The target is a NIPSNAP family protein from an unclassified Microbacterium.

Target sequence: MITCVVTYTVDPVRIEAFEEFAQAWMELVSRHGGIHHGYFLPSEGKSDEALALFTFPSFADYETYRERFGIDPEFIAADRIRDDSGCVIRYERTFMRPLLPDTAL

Starting nanobody, numbered sequentially along the chain: QVQLQESGGGLVQAGGSLRLSCAASGTPLSLYTNGWYRQAPGKERELVAGISPGGFTGYADSVKSRFTISRDNAKNTVYLQMNSLKPEDTAVYYCAAKDYGDPKWAYWGQGTQVTVSS

Computed backbone of the complex, before any changes:
């Protein structure tokens, strides 16, 4: 299993657009073979930092999900939320091995 | 370094068919995500169809089931088969290519006019 950790620098005055973008992407990840662990938004501390975590069974499954970028209408629509609003200033991706709590039972 | 040239545009009656071709030079198209965009006068350029290096295809809702994108690696050419054409399909059609990891479409053809008459 491989977890994608995305750190966002967001524009605080456009946080509502970022929330729309985040909701769309949680659905896209879930429909395309991933498990989304959620977005984490500013509360106390830095006003412009957000985090997202999602897990795929393998890098191969992640690459299959990436093949749709720029050509699948739902992915394009989600990208337009970000691009038209300018809610994301920058982002970084890091891939990590997950160590998650036991959720069976 | 990638050169793209469209062909196959023209005038066609509503309900008719056209096949657009995009011939590439400088690199194998199969290494890129390839797409067809269109732009009608006074409108934004929109993605019509795309094909990924792995062979996944995507279509705009307005053309789904009527248009088919394909790639012939031996000819280094991407095609757009357009069936059941409507006057709304009238536009300049552009071939485009992007690197898998690049969010921007880096390479564009010059465009070919498609005109659908009623």
């Amino acid at each position: 299993m491989i977890t994608c950790v995305v750190t966002y620098t967001v524009d605080p005055v456009r946080i509502e657009a970022f929330e729309e973008f985040a909701q769309a992407w949680m659905e896209l990840v879930s429909r395309h073979g991933g498990i989304h662990h959620g977005y984490f938004l500013p509360s106390e501390g830095k006003s412009d930092e957000a985090l997202a975590l999602f897990t795929f069974p393998s890098f191969a499954d992640y690459e299959t999900y990436r093949e749709r970028f720029g050509i699948d209408p739902e992915f394009i629509a989600a990208d337009r939320i970000r691009d038209d609003s300018g809610c994301v200033i920058r982002y970084e991706r890091t891939f990590m091995r997950p160590l998650l709590p036991d959720t069976a039972l | 370094q990638v050169q793209l040239q469209e062909s196959g545009g023209g005038l066609v009656q509503a309900g008719g068919s056209l096949r657009l071709s995009c011939a590439a030079s400088g690199t194998p198209l199969s290494l890129y995500t390839n797409g067809w965009y269109r732009q009608a006068p006074g409108k934004e350029r929109e993605l019509v169809a795309g094909i990924s290096p792995g062979g996944f295809t995507g279509y705009a809702d307005s053309v789904k089931s009527r248009f088919t994108i394909s790639r012939d690696n031996a000819k280094n050419t991407v095609y757009l088969q357009m069936n059941s054409l409507k006057p709304e399909d009238t536009a300049v059609y552009y071939c485009a290519a992007k690197d898998y990891g690049d969010p921007k479409w880096a390479y564009w053809g010059q465009g070919t006019q498609v005109t659908v008459s009623s």

All structures here are computed, and every gain, loss or tie in binding is a prediction rather than a measurement.

## Candidate 1

For Gly50Tyr, the predicted outcome is a large loss against the starting design. Gly50, in CDR2, just grazes target Ile71, and the variant has no reliable placement. Probably there is no room for a ring here.

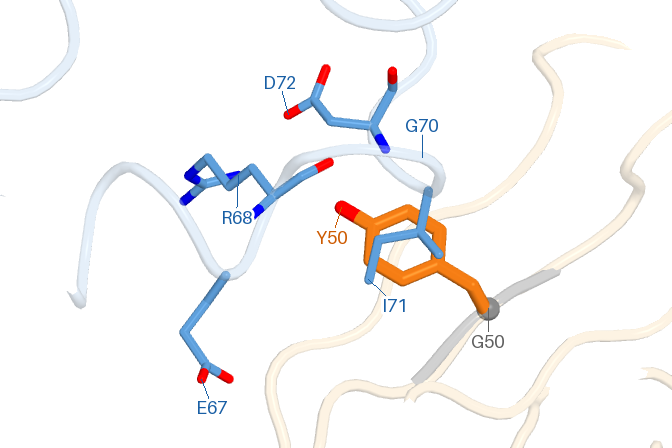
Gly50Tyr, overlaid on the earlier pose near Glu67 and Ile71, with the old side chain gray, the new orange and target residues blue. Dashes in these pictures mark polar contacts in a single prediction; a bond that most other predictions lack is treated as absent in the text.

## Candidate 2

The Ser52Ala variant's computed affinity is higher, and it becomes the working design. This CDR2 position gives up its hydrogen bond to the target's helical Glu67 but still rests against it, while the backbones of binder Gly55 and Phe56 gain hydrogen bonds to that glutamate. Removing the hydroxyl may let Glu67 settle against the loop's main chain.

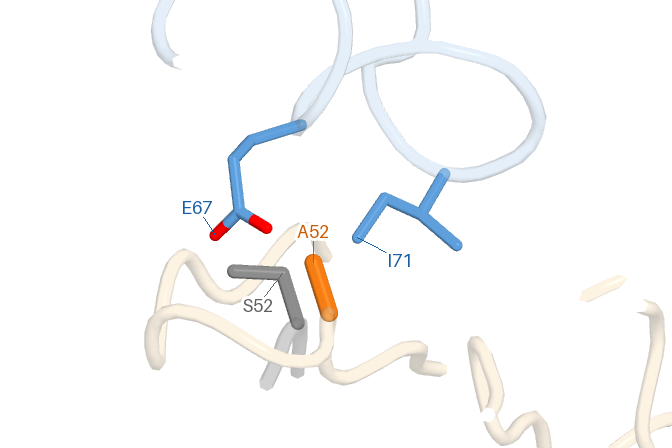
Ser52Ala with target Glu67 and Ile71.

## Candidate 3

Adding Pro103Phe should leave binding about the same, so it is not kept. In CDR3, the proline only brushes target Arg82 and Tyr91, whereas the phenylalanine lies against both. The extra contact brings no evident benefit.

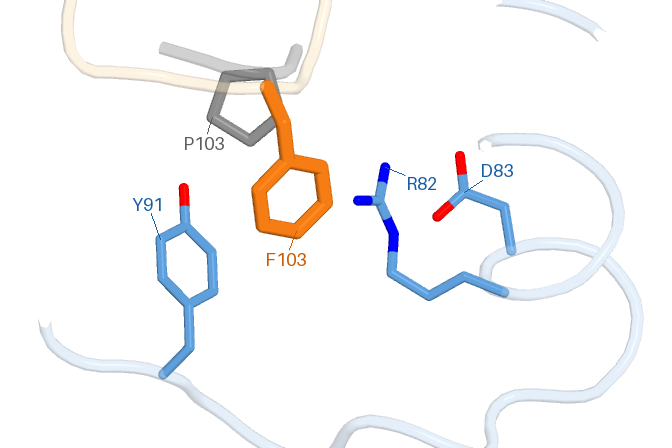
Pro103Phe with target Arg82, Asp83 and Tyr91.

## Candidate 4

With Phe56Glu, Tyr59Met and Tyr100Trp in place, the nanobody is expected to bind far worse, and no dependable complex emerges. Binder Phe56 had covered target Glu67, Arg68, Ile71 and Asp72; Tyr100 had hydrogen-bonded to Glu63 and Arg66; Tyr59 was peripheral. A carboxylate beside Glu67 and Asp72 could be repelled, though no mutation is isolated.

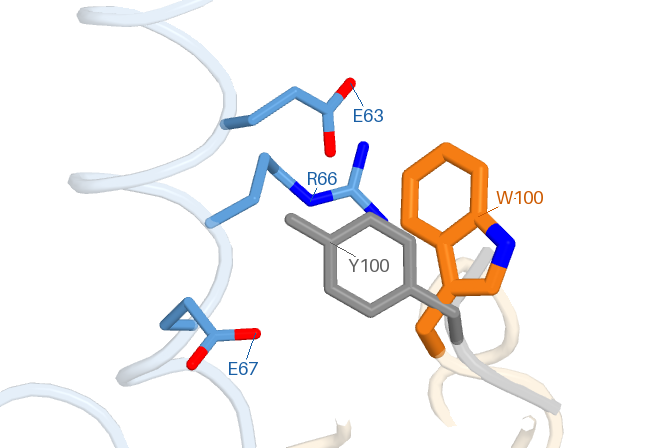
Tyr100Trp, overlaid on the earlier pose near target Glu63, Arg66 and Glu67.

## Candidate 5

Ala52Ser, Phe56Ile and Tyr100Phe reduce modelled engagement relative to the working design. Ser52 regains its bond to target Glu67 as the Gly55 backbone loses its own, reversing the earlier trade. Ile56 reaches only target Arg68, and Phe100 lacks the hydroxyl to bond with Glu63. Any of these could contribute.

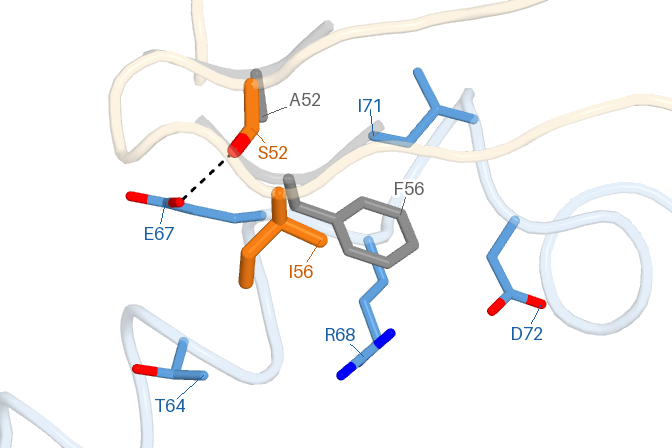
Phe56Ile and Ala52Ser with target Glu67, Arg68, Ile71 and Asp72.

## Candidate 6

Taken together, Thr33Ser, Ile51Val and Tyr100Trp appear roughly neutral in the prediction. Ser33, in CDR1, withdraws from target Ile71, and position 51 stays marginal. Trp100 still leans on target Glu63 and Arg66 without the tyrosine's hydrogen bonds, while binder Lys98 and Gly101 gain bonds that may compensate. Tryptophan alone is thus unlikely to explain candidate 4.

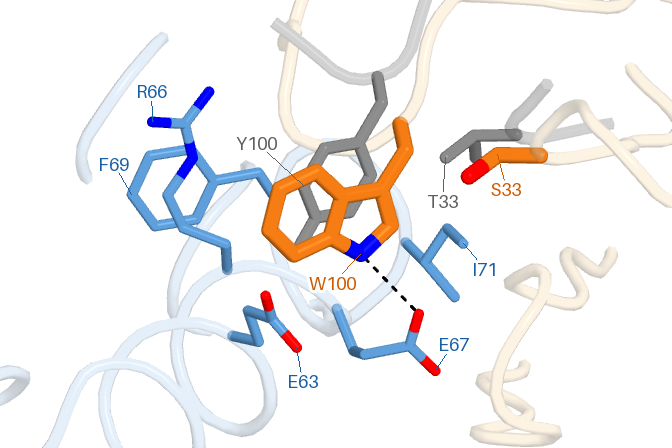
Tyr100Trp and Thr33Ser with target Glu63, Arg66 and Ile71.

## Candidate 7

The computed outcome for Ile51Arg is a wash. Either side chain hardly meets target Ile71, which probably explains the tolerance. A backbone hydrogen bond to target Arg66 simply passes from binder Tyr100 to Gly101.

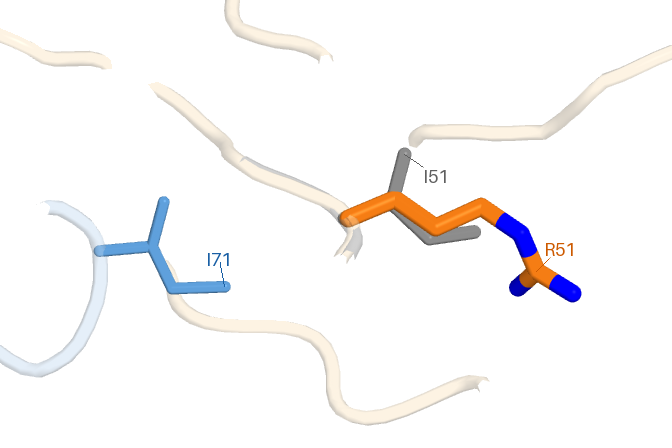
Ile51Arg with target Ile71.

## Candidate 8

With Gly58Ser and Tyr100Pro, predicted affinity is about level, and the working design stands. Ser58, in CDR2, turns a glancing contact with target Ile71 into packing and a hydrogen bond to its backbone. Pro100 surrenders the tyrosine's hold on target Glu63 and Arg66, so gain and loss may cancel.

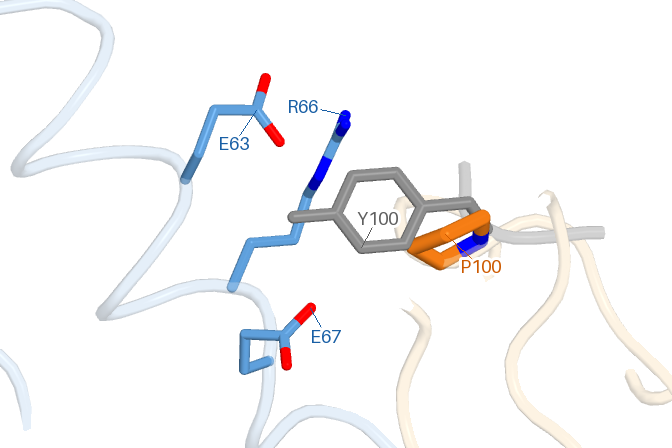
Tyr100Pro with target Glu63, Arg66 and Glu67.

## Candidate 9

Introducing Phe56Leu should make binding much weaker. The phenylalanine spans target Glu67, Arg68, Ile71 and Asp72, where a helix runs into a loop, and with leucine the model finds no convincing arrangement. Hydrophobicity alone seems insufficient; the broad, flat ring probably matters.

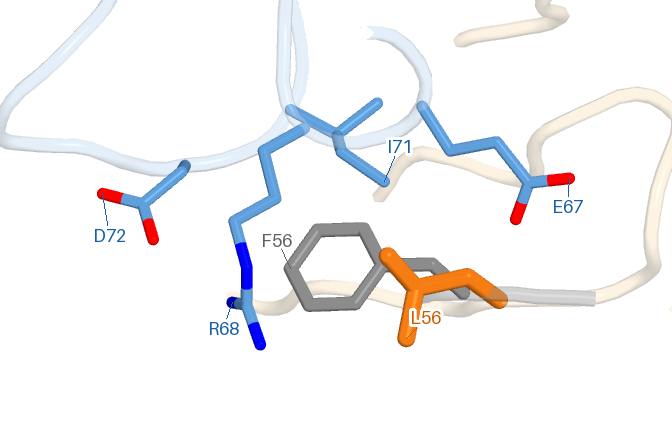
Phe56Leu with target Glu67, Arg68, Ile71 and Asp72.

## Candidate 10

Carrying Ala52Leu and Tyr100Lys, the nanobody plausibly binds far worse, as the prediction settles on no clear complex. Leucine may crowd target Glu67 where alanine fits, and lysine brings positive charge near target Arg66. Position 100 has already tolerated very different residues, so I suspect the leucine, without proof.

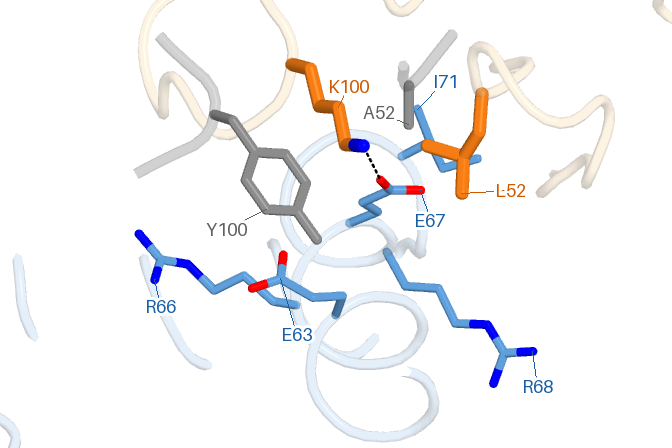
Tyr100Lys and Ala52Leu with target Glu63, Arg66 and Glu67.

## Candidate 11

Gly58Ser, Tyr100Pro and Pro103Phe improve predicted engagement, and all three enter the working design. Ser58 again bonds to the target Ile71 backbone, and Pro100 rests on Arg66. Phe103 now reaches target Trp25 and Phe69 as well as Arg82 and Tyr91, a largely aromatic pocket that suits a ring, and the binder's Gly101 backbone bonds to target Arg93.

These mutations were neutral when split between candidates 3 and 8, so the benefit lies in the combination. Perhaps moving the proline reshapes CDR3 and seats the ring more deeply.

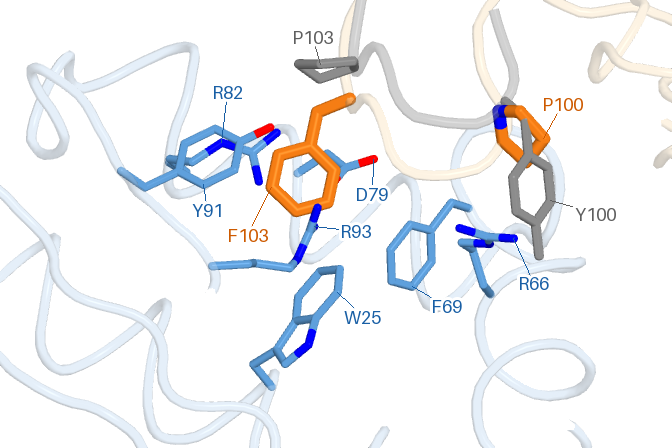
Pro103Phe and Tyr100Pro with target Trp25, Arg66, Phe69, Arg82, Tyr91 and Arg93.

## Candidate 12

As a set, Gly50Leu, Gly101Val and Phe103Lys appear strongly unfavorable, leaving no trustworthy modelled complex. Each is a suspect: leucine adds bulk beside target Ile71, valine may distort the backbone that bonds to Arg93, and lysine replaces the pocket's ring with a positive charge near Arg82.

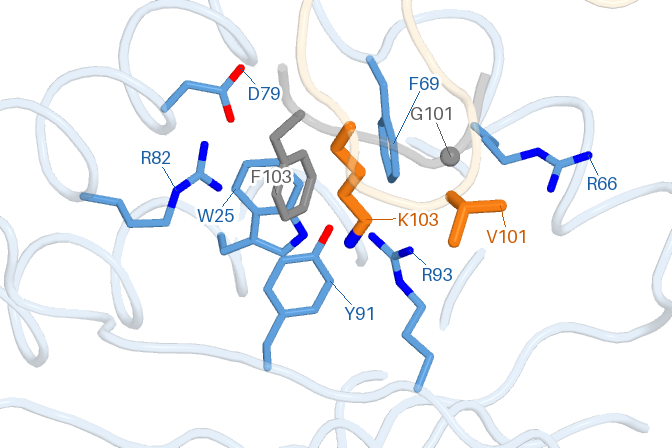
Phe103Lys and Gly101Val, overlaid on the earlier pose near target Trp25, Phe69, Arg82 and Arg93.

## Candidate 13

For Gly55Ser with Pro100Tyr, the predicted result is a loss. Ser55 keeps the backbone bond to target Glu67, and Tyr100 recovers its bonds to Glu63 and Arg66. However, binder Gly101 releases target Arg93, and Phe56 leaves Asp72. This fits a role for proline in shaping CDR3, though Ser55 may share the blame.

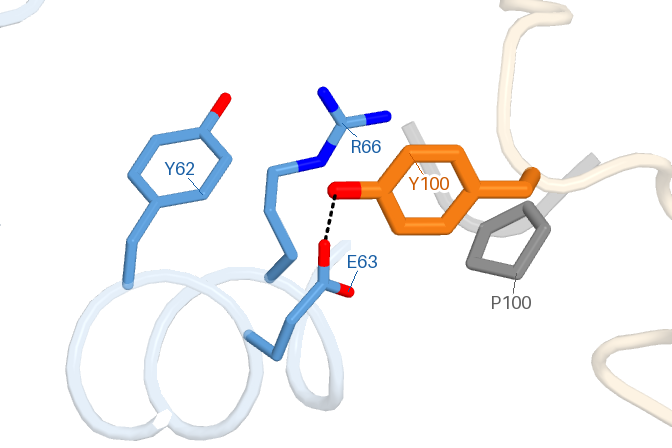
Pro100Tyr with target Tyr62, Glu63 and Arg66.

## Candidate 14

The Gly54Lys and Lys98Ser variant has about the same computed affinity and is set aside. Lys54 retains the backbone bond to target Glu67 and adds a bond to Thr64, while Ser98 loses the bond to the Phe69 backbone. Binder Asp102 gains a salt bridge with target Arg93, but Phe103 slips off Arg82 and Tyr91. The exchanges seem to balance.

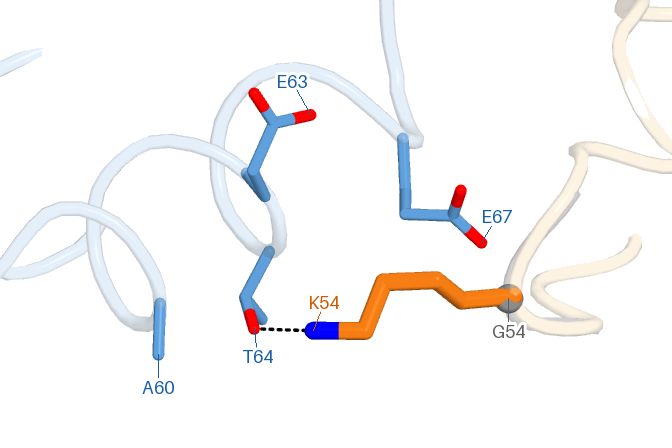
Gly54Lys with target Glu63, Thr64 and Glu67.

## Candidate 15

Adding Phe56Tyr and Trp105Phe should tighten binding, and both are carried forward. Tyr56 preserves the ring's contacts and adds a hydrogen bond to target Asp72, a natural partner for a hydroxyl. Phe105, in CDR3, sits on target Ile71 as the tryptophan did, while binder Lys98 and Lys104 now press against Phe69 and Asp83, respectively. The hydroxyl is an attractive explanation, but neither mutation is tested alone.

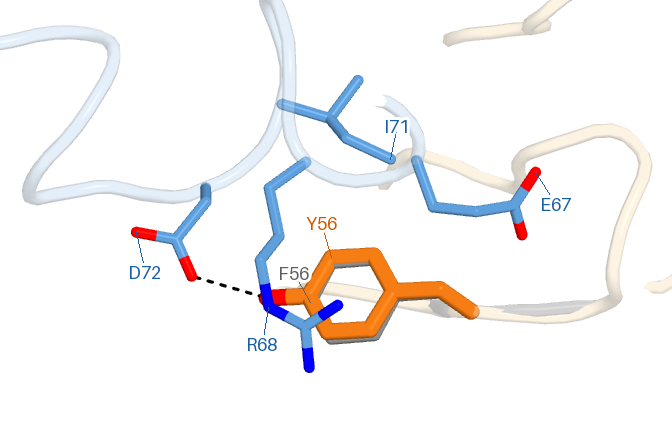
Phe56Tyr with target Glu67, Arg68, Ile71 and Asp72.

## Candidate 16

With Pro28Ile, Ser58Ala and Asp99Glu, the nanobody is expected to bind less well. Positions 28 and 99 make no lasting target contact before or after. Ala58 touches target Ile71 but cannot hydrogen-bond to its backbone, and binder Lys104 leaves Asp83. The missing hydroxyl is the likeliest cause, although indirect effects on the loops remain possible.

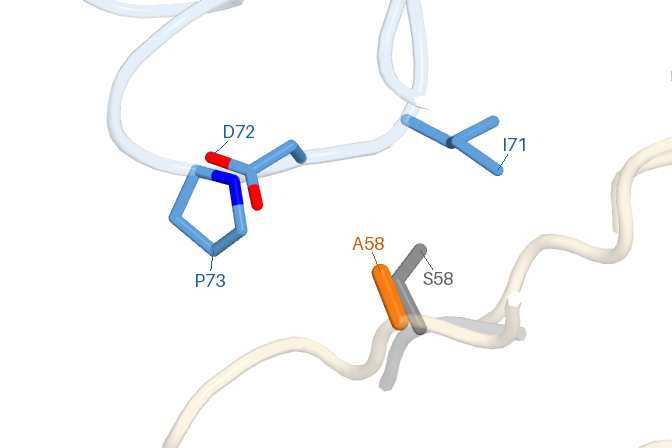
Ser58Ala with target Ile71, Asp72 and Pro73.

## Candidate 17

Asn34Ser, Tyr56Gly and Phe103Trp sharply reduce predicted engagement, with no credible placement on the target. Binder Asn34 only skimmed target Ile71. Glycine removes the ring that even leucine could not replace, which may suffice to explain the result. Whether the pocket accepts Trp103 stays open.

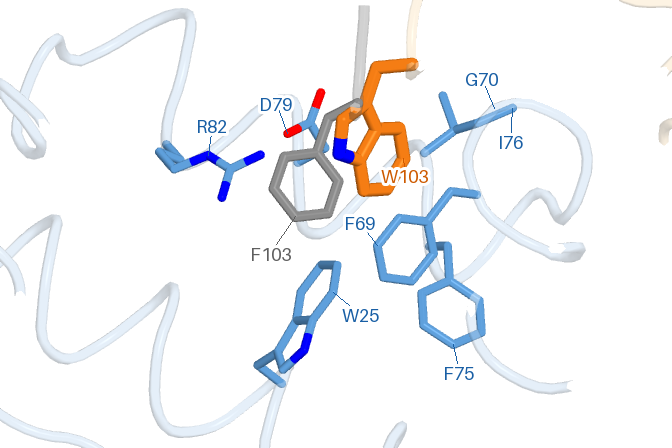
Phe103Trp with target Trp25, Phe69, Asp79 and Arg82.

## Candidate 18

On its own, Pro53Asn appears neutral for modelled binding and is not adopted. Both residues sit at the fringe of target Glu67. The backbones of binder Gly54 and Gly55 lose their bonds to that glutamate, and the contacts do not explain why this costs so little.

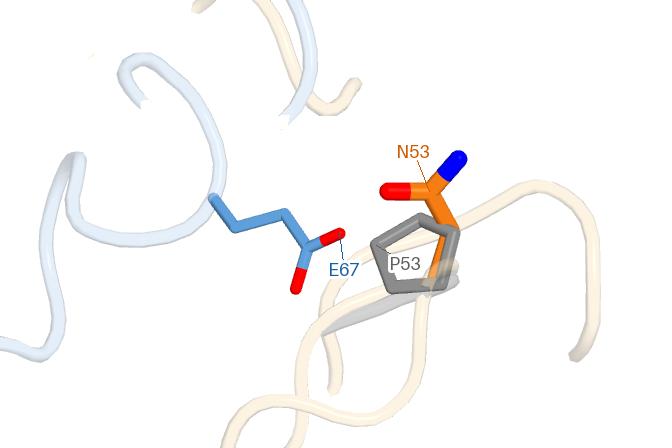
Pro53Asn with target Glu67.

## What the target wants

The best design is candidate 15, predicted to bind far better than the start through a confidently modelled interface. It carries Ser52Ala, Phe56Tyr, Gly58Ser, Tyr100Pro, Pro103Phe and Trp105Phe.

Final sequence: QVQLQESGGGLVQAGGSLRLSCAASGTPLSLYTNGWYRQAPGKERELVAGIAPGGYTSYADSVKSRFTISRDNAKNTVYLQMNSLKPEDTAVYYCAAKDPGDFKFAYWGQGTQVTVSS

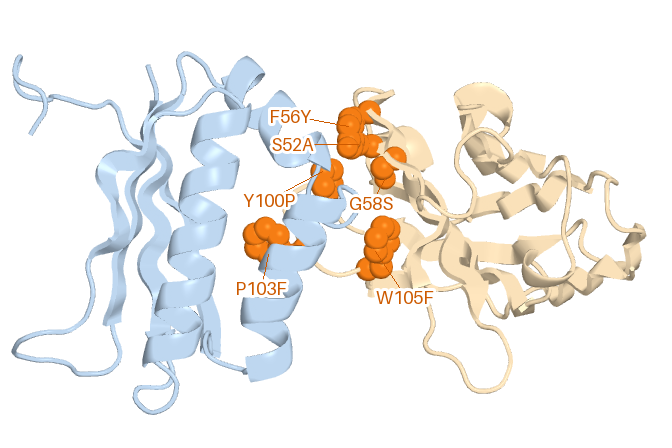
The final complex, with the target pale blue, the binder pale orange and side chains that differ from the start as orange spheres.

The predictions favor a CDR2 that offers its backbone to target Glu67, with a small alanine at binder position 52. They favor an aromatic ring at 56, with tyrosine able to reach target Asp72, and serine at 58 to bond with the Ile71 backbone. The Ile71 side chain is a hydrophobic anchor, met by binder Thr33, framework Leu47, Tyr56 and Phe105.

In CDR3, they favor Phe103 against target Trp25, Phe69, Arg82 and Tyr91, in combination with Pro100 and Ser58, and with the Gly101 backbone bonded to target Arg93. Binder positions 51 and 53 look tolerant.

The clearest things to avoid are bulk at 50 and a nonaromatic residue at 56. Large residues at 52 or 101 and lysine at 103 are also suspect, though seen only alongside other mutations. Added contacts alone do not guarantee a predicted gain; they seem to pay when the surrounding loop keeps its own hold.